# Minibinder substitutions against a Streptomyces SUKH-4 immunity protein

Target, the SUKH-4 immunity protein: MILELLPEVGVATLRLGMSADDAVGAARELGFAPSDPDYGDAPGQVLCEHAESQTEFNLGFTKGALTDIHVYRFRVEDADVAVVLDGFDVFRTPSEELLERLEERGHTVEQNDDGVDTLPDLRVILSNESSFDYPMDEEGDPIYFDYALVTSVDFRGPRGD

Starting minibinder: SEYIPPLERFILIPFAYGAIRDVKYGVIKDRELAIEILSEQKDEFEKYGIDSSNIEKKLRKLN

Folding the sequences together gives this model.
Amino acid sequence: MILELLPEVGVATLRLGMSADDAVGAARELGFAPSDPDYGDAPGQVLCEHAESQTEFNLGFTKGALTDIHVYRFRVEDADVAVVLDGFDVFRTPSEELLERLEERGHTVEQNDDGVDTLPDLRVILSNESSFDYPMDEEGDPIYFDYALVTSVDFRGPRGD
Amino acid sequence: SEYIPPLERFILIPFAYGAIRDVKYGVIKDRELAIEILSEQKDEFEKYGIDSSNIEKKLRKLN
Repeated sequence: MILELLPEVGVATLRLGMSADDAVGAARELGFAPSDPDYGDAPGQVLCEHAESQTEFNLGFTKGALTDIHVYRFRVEDADVAVVLDGFDVFRTPSEELLERLEERGHTVEQNDDGVDTLPDLRVILSNESSFDYPMDEEGDPIYFDYALVTSVDFRGPRGD
Repeated sequence: SEYIPPLERFILIPFAYGAIRDVKYGVIKDRELAIEILSEQKDEFEKYGIDSSNIEKKLRKLN
């Protein structure tokens, strides 16, 4: 299964601007089930899990419309899941290499005040916040990003300009 | 729906959901530590007006 990160559009068949019911319906078609199927009429967030890979979506809403699609890395290393940005396998490309390749393609890479990597021209965030159980290098540092965000929101943090 | 989440969610949500997943998948095995971490994340979410319902649900399962 290929989950394309589509800046300003969505992820795979998920589209920014969807209602909660439409977004959860699209996630179910991809094999992701909501953790709480009774998420209500106006949820702020809905978690959906692909149980076989332990890949998750967190679907974030503003005024009832999908604005944030958070994607959490699979925990099954041989999972038949690829999360792709601009042709790169986000969760299987070493994070420093991925950022270099994205910069080579002309994307702006910034680090916010909390050390999180951002692609403000794409409204994408990449992070490694919780990888106690993910692949590590010889120094014990995580090799891959474990989180990606596609948002419709302009989140630009402080810039050195 | 009038819910407008704050920009701080882009920092707070990745970290909190990492902790939720670590509890869910047994990386954090100490129940009291899990409760402490998730309670701190819930308090941060409430401070900024971020929907904390998923954290609250996980805390109820641990108690």

All structures and binding outcomes here were computed by prediction, and none was measured.

## Round 1

Arg9Leu, Phe10Lys, Tyr17Phe and Lys57Ala together ranked far worse, so the starting sequence remained the working design. The variant could not be placed reliably on the target. It gave up salt bridges to target Asp68 and Asp36 and put a charge where Phe10 had met a largely hydrophobic patch. Either could have been costly.

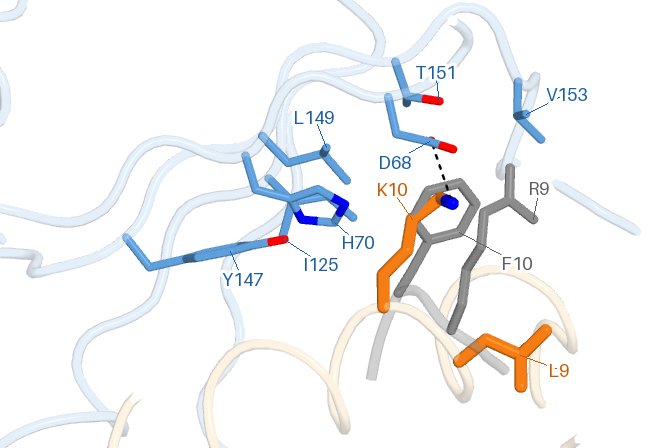
Phe10Lys and Arg9Leu near target Asp68, Ile125 and Leu149, with old side chains gray, new ones orange and target residues blue. Only one of the repeated predictions is pictured each time, with dashes for its possible hydrogen bonds; the text goes by what most predictions agree on, which may be fewer bonds.

## Round 2

With Asp22Ala, Glu32Lys, Glu36Arg and Lys57Leu, predicted affinity was far lower, and the set was dropped. Ala22 still touched target Phe132, and binder positions 32 and 36 made no lasting contact before or after. Leu57 lost the salt bridge to target Asp36, and the binder shifted.

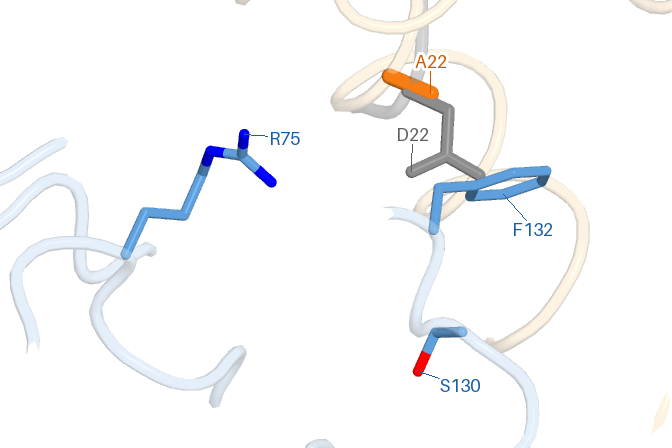
Asp22Ala beside target Arg75, Ser130 and Phe132.

## Round 3

Lys24Asp sharply decreased predicted affinity and was discarded. Lys24, on the first helix, had bridged target Glu49 and Glu56, whereas aspartate held no stable contact. This acidic pair probably needs a positive partner and would repel another carboxylate.

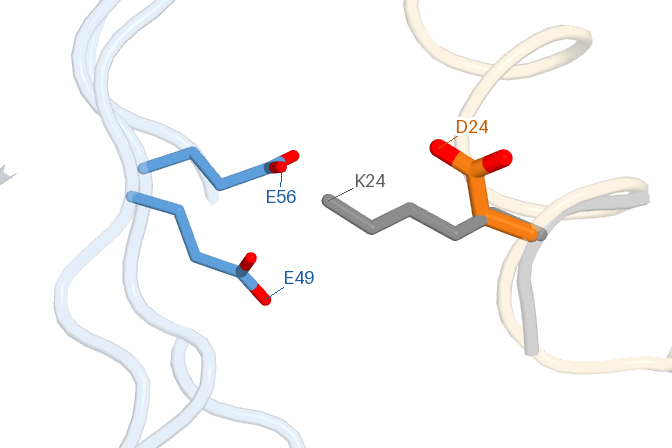
Lys24Asp facing target Glu49 and Glu56.

## Round 4

Ile11Thr came out far behind in the prediction and was set aside. Isoleucine had rested against target Asp114, while the smaller threonine only grazed target Asn112, Asp114 and Val116. In this background, looser packing may have been the cost.

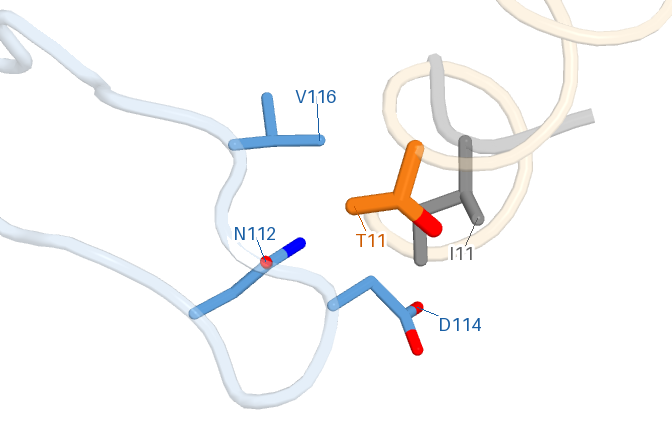
Ile11Thr near target Asn112, Asp114 and Val116.

## Round 5

Lys57Leu alone ranked much worse and was not kept. From the third helix, leucine still reached target Asp36 but could not pair with its charge, suggesting that the salt bridge mattered more than simple contact. This substitution could have sufficed for the loss in round 2.

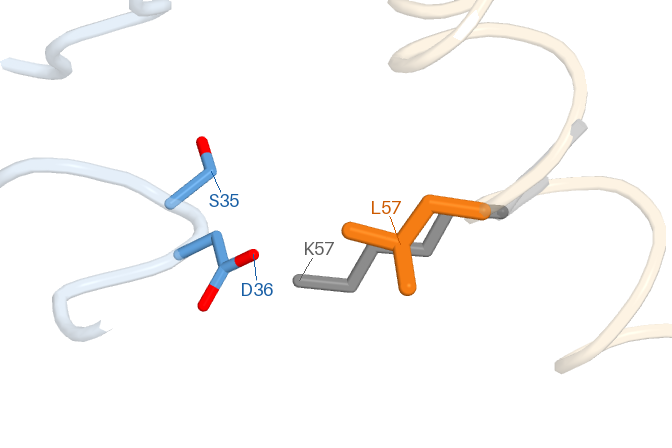
Lys57Leu next to target Ser35 and Asp36.

## Round 6

Lys58Leu was expected to reduce affinity greatly and was also dropped. Neither side chain had a steady target partner, so local contacts do not explain the result. Binder Ser1 and Tyr3 let go of target Lys63, and Tyr3 of target Gly44, as they had in rounds 2 to 5.

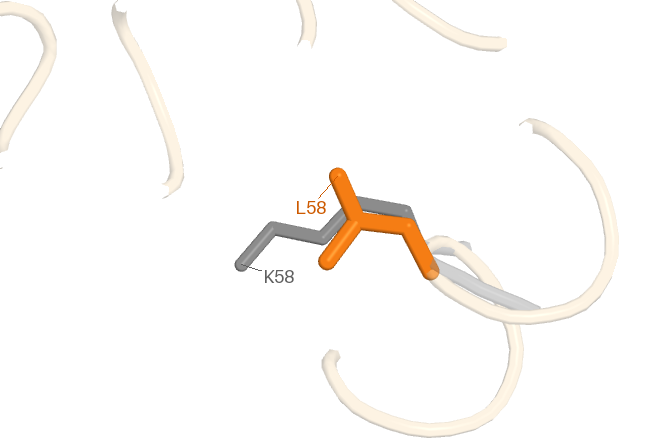
Lys58Leu, with no target residue close enough to draw.

## Round 7

Combining Ser1Phe, Ala19His, Asn54Phe and Lys57Ile lowered predicted affinity steeply, leaving the working design unchanged. Phe1 lost touch with target Lys63, and His19, like alanine, had no regular partner. Position 54 moved from target Leu47 to Gln45, and Ile57 left target Asp36 altogether. The broken salt bridge was again a plausible contributor.

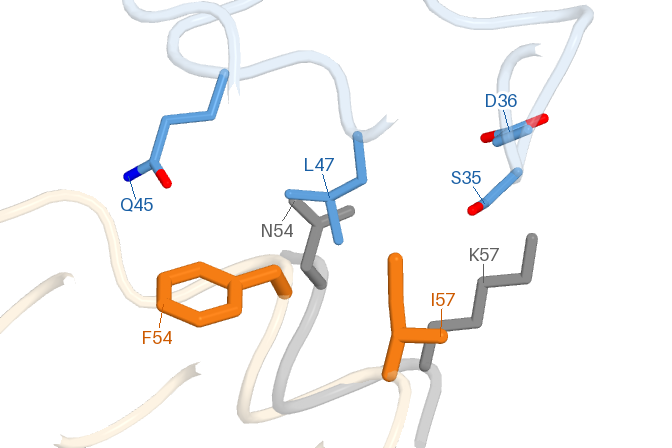
Asn54Phe and Lys57Ile near target Asp36, Gln45 and Leu47.

## Round 8

Phe10Val ranked far below the working design and was discarded. The ring had lain across target Asp68, Ile125, Leu149, Thr151, Val153 and Phe155. Valine retained only Ile125, and the binder repositioned. Hydrophobicity alone was apparently insufficient without the bulk to cover this patch.

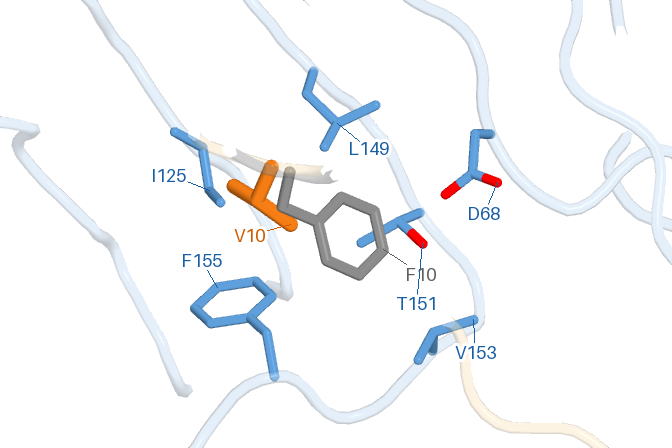
Phe10Val against target Ile125, Leu149, Val153 and Phe155.

## Round 9

Tyr3Gln, Ile4Glu, Tyr17Asn and Asp51His fell far behind in the prediction and were abandoned. No dependable binding arrangement emerged. The original Tyr3 and Ile4 had contacted target Lys63, Tyr17 had covered target Leu47, Asn58 and Tyr72, and Asp51 had hydrogen-bonded to the target backbone at Gly44 and Gln45. Blame could not be divided among them.

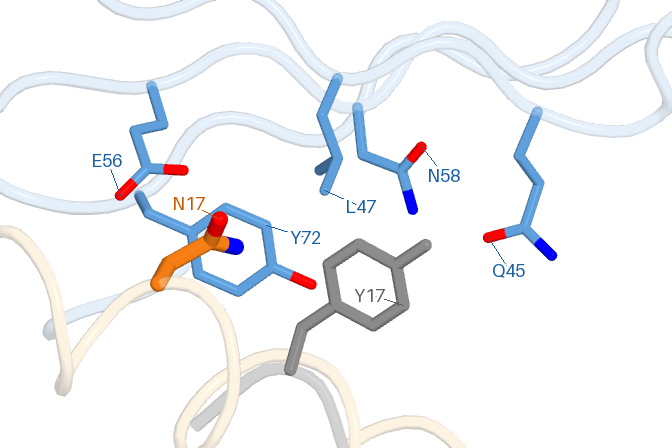
Tyr17Asn, laid onto the earlier design's pose, near target Gln45, Leu47 and Tyr72.

## Round 10

For Ser1Tyr, predicted affinity was much lower, and serine stayed. Tyrosine only brushed target Lys63, where serine had packed, and binder Tyr3 and Ile4 also lost that partner. New contacts formed with target Val116 and Phe132, so the size of the loss had no clear explanation.

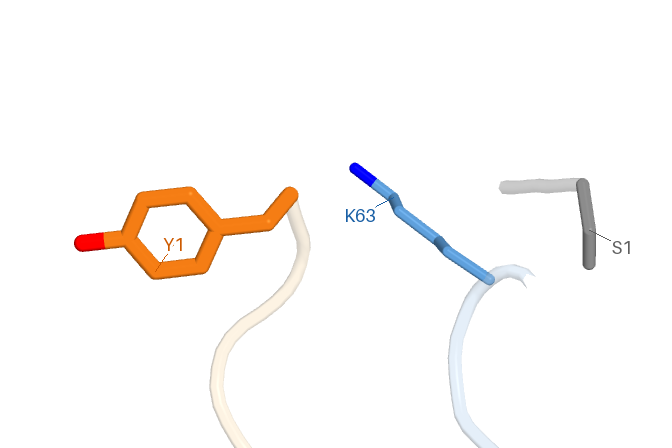
Ser1Tyr near target Lys63, with the old binder laid onto the new pose.

## Round 11

Ile4Ser, Leu7Pro, Arg9Gly and Phe10Leu ranked far worse as a group and were dropped. The binder shifted, with Ser4 making a backbone hydrogen bond to target Phe155 and Pro7 settling on target Val153. However, Gly9 lost the salt bridge to target Asp68, and Leu10 covered less of the patch than phenylalanine. Proline and glycine may also have weakened the helix.

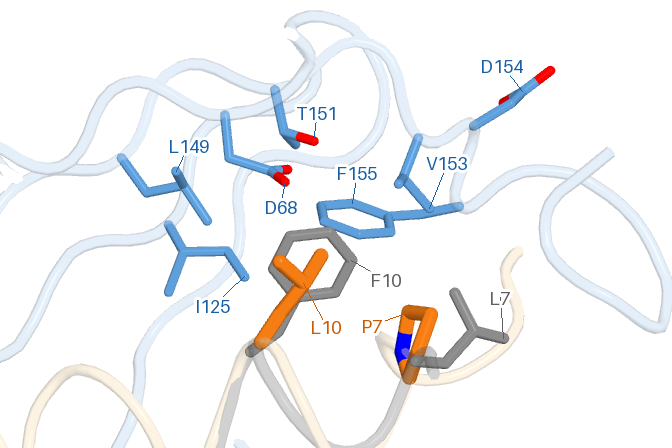
Phe10Leu and Leu7Pro near target Asp68, Leu149 and Val153.

## Round 12

Pro14Arg greatly increased predicted affinity and gave the new working design. Arginine packed against target Glu129 and Tyr147, just as proline had, with no salt bridge evident. Nearby, binder Pro6 gained target Val153 and Phe155, and Leu7 gained target Thr118. Removing a proline from within the first helix probably let it seat better.

The contacts of binder Ser1 and Tyr3 vanished here too, making their loss a poor explanation for the earlier declines.

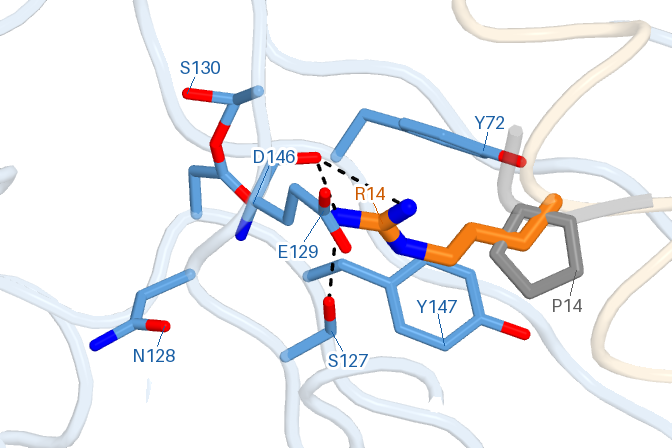
Pro14Arg among target Tyr72, Glu129 and Tyr147.

## Round 13

Tyr17Leu left predicted affinity about the same, and tyrosine was retained. Leucine gave up the hydrogen bond that tyrosine was now making to target Glu56 but still packed against target Leu47 and Tyr72. That packing seemed to be the position's main contribution.

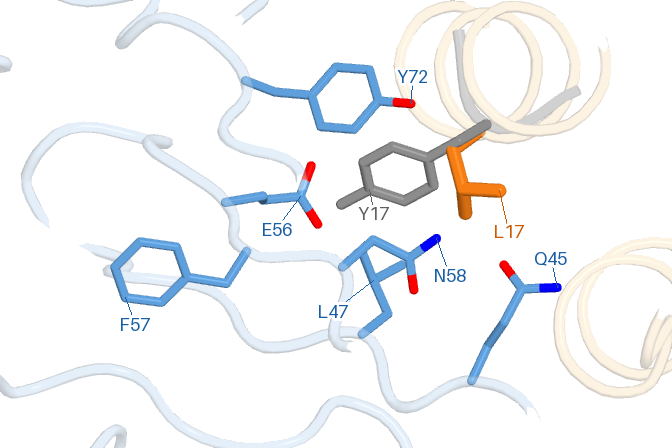
Tyr17Leu beside target Leu47, Glu56 and Tyr72.

## Round 14

Ile11Thr, Arg14Met, Arg60Lys and Lys61Glu came out ahead in the prediction, and all four entered the working design. Methionine, flexible and nonpolar, kept target Tyr147, traded Glu129 for Val116 and Ser127, and hydrogen-bonded through its backbone to target Tyr72. Thr11 exchanged packing on target Val116 for contact with Asp114 and a hydrogen bond to Asn112. Binder positions 60 and 61 still had no steady partner.

No single substitution could be credited. Ile11Thr had fared badly alongside Pro14, so either its effect depended on context or the others outweighed it.

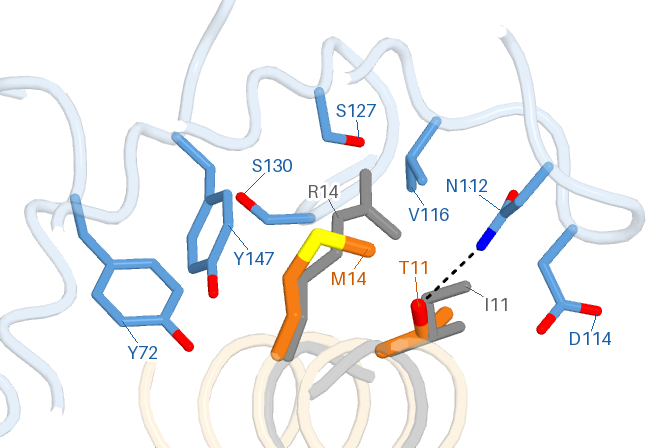
Arg14Met and Ile11Thr near target Asn112, Val116, Ser127 and Tyr147.

## Round 15

Lys57Arg ranked about level with the working design and was not adopted. Arginine preserved both the packing and the salt bridge with target Asp36. Set against the earlier leucine, this suggested that positive charge mattered more here than exact shape.

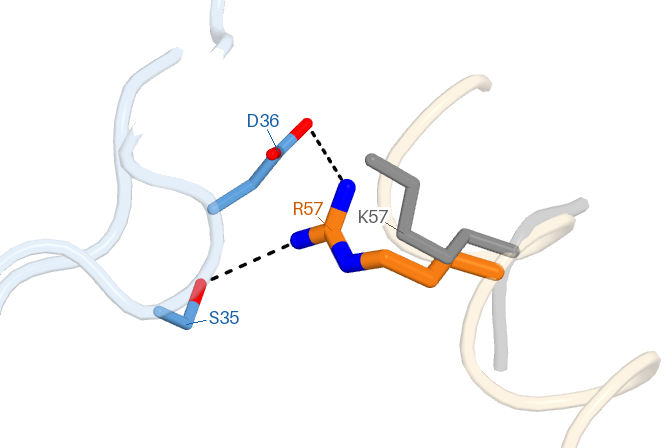
Lys57Arg next to target Ser35 and Asp36.

## Round 16

Tyr17Phe made little difference to predicted affinity, so tyrosine stayed. The ring still lay against target Gln45, Leu47, Asn58 and Tyr72, although the hydrogen bond to Gln45 disappeared, as did binder Thr11's bond to target Asn112. The hydroxyl looked dispensable, making Tyr17Phe an unlikely cause of the loss in round 1.

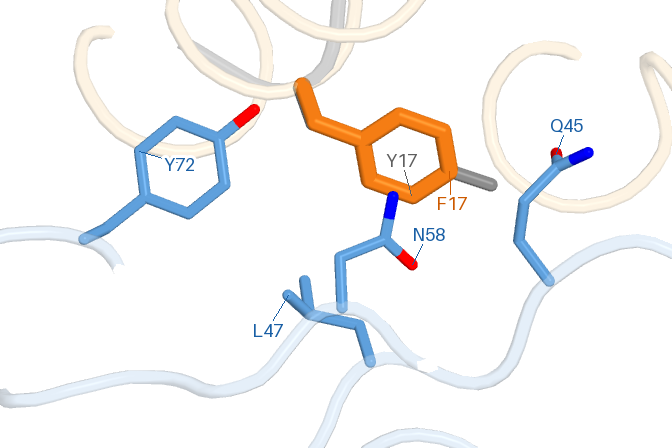
Tyr17Phe against target Gln45, Leu47, Asn58 and Tyr72.

## Round 17

Phe10Tyr, Ile13Pro, Tyr17Gly and Asp51Ser were expected to reduce affinity substantially and were discarded. Tyr10 lost target Thr151 and Val153, and Pro13 swapped packing on target His70 for a backbone hydrogen bond to Tyr72. Gly17 scarcely reached the target, while Ser51 traded target Gly44 for a backbone bond to Gln45. Thinner packing and two helix-disrupting residues may all have contributed.

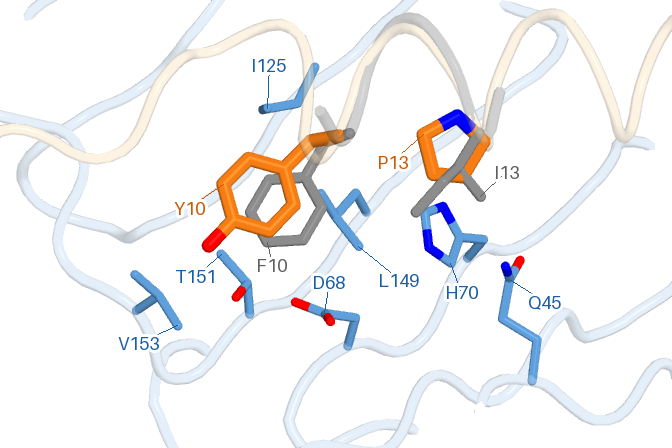
Phe10Tyr and Ile13Pro near target His70, Ile125, Leu149 and Val153.

## Round 18

With Tyr17Lys, Lys24Ser, Val27Thr and Asp51Val, predicted affinity decreased sharply, and the set was dropped. Lys17 kept target Leu47 and Tyr72 and gained a salt bridge to target Glu56, while Thr27 hydrogen-bonded to target Arg75 and Asp133. These gains apparently could not offset the losses, which included Lys24's salt bridges and Asp51's hold on target Gly44.

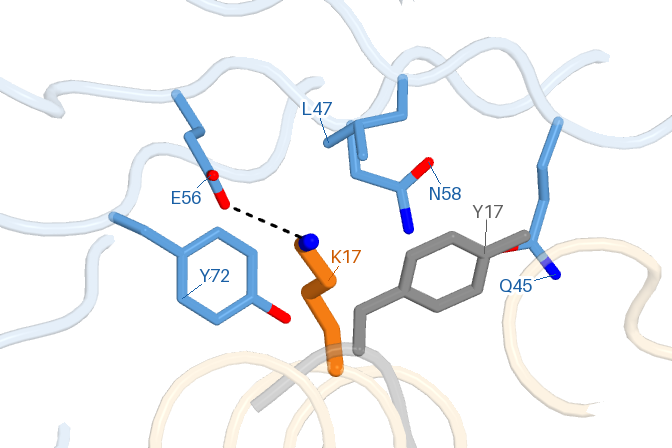
Tyr17Lys near target Leu47, Glu56 and Tyr72.

## The final design

The best design came from round 14 and ranked far better than the start, with a confidently predicted interface. It carried Ile11Thr, Pro14Met, Arg60Lys and Lys61Glu.

Final sequence: SEYIPPLERFTLIMFAYGAIRDVKYGVIKDRELAIEILSEQKDEFEKYGIDSSNIEKKLKELN

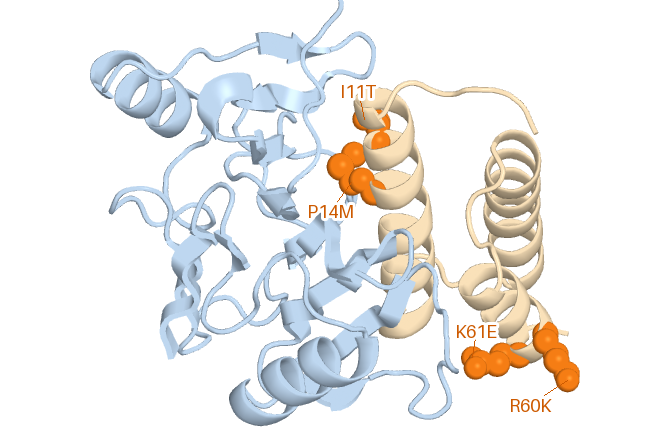
The final complex, with the target pale blue, the binder pale orange and side chains differing from the start as orange spheres.

## What this target wants

The predictions favored an interface carried mainly by the binder's first helix. Phenylalanine was preferred at position 10, over target Ile125, Leu149 and Val153, with binder Pro6 and Leu7 packing nearby. Position 14 favored a long, helix-compatible side chain, arginine or methionine, against target Tyr147. Position 17 accepted tyrosine, phenylalanine or leucine over target Leu47 and Tyr72.

Acidic target residues favored positive partners: Lys24 for target Glu49 and Glu56, and lysine or arginine at 57 for target Asp36. Binder Arg21 and Tyr25 also engaged target Glu56 but were never varied, and Asp51, which bonded to the target backbone, was changed only in combinations.

The predictions argued against shrinking Phe10, placing proline at 14, and removing the positive charge at 24 or 57. They also cautioned against treating a residue without target contacts, such as binder Lys58, as free to change.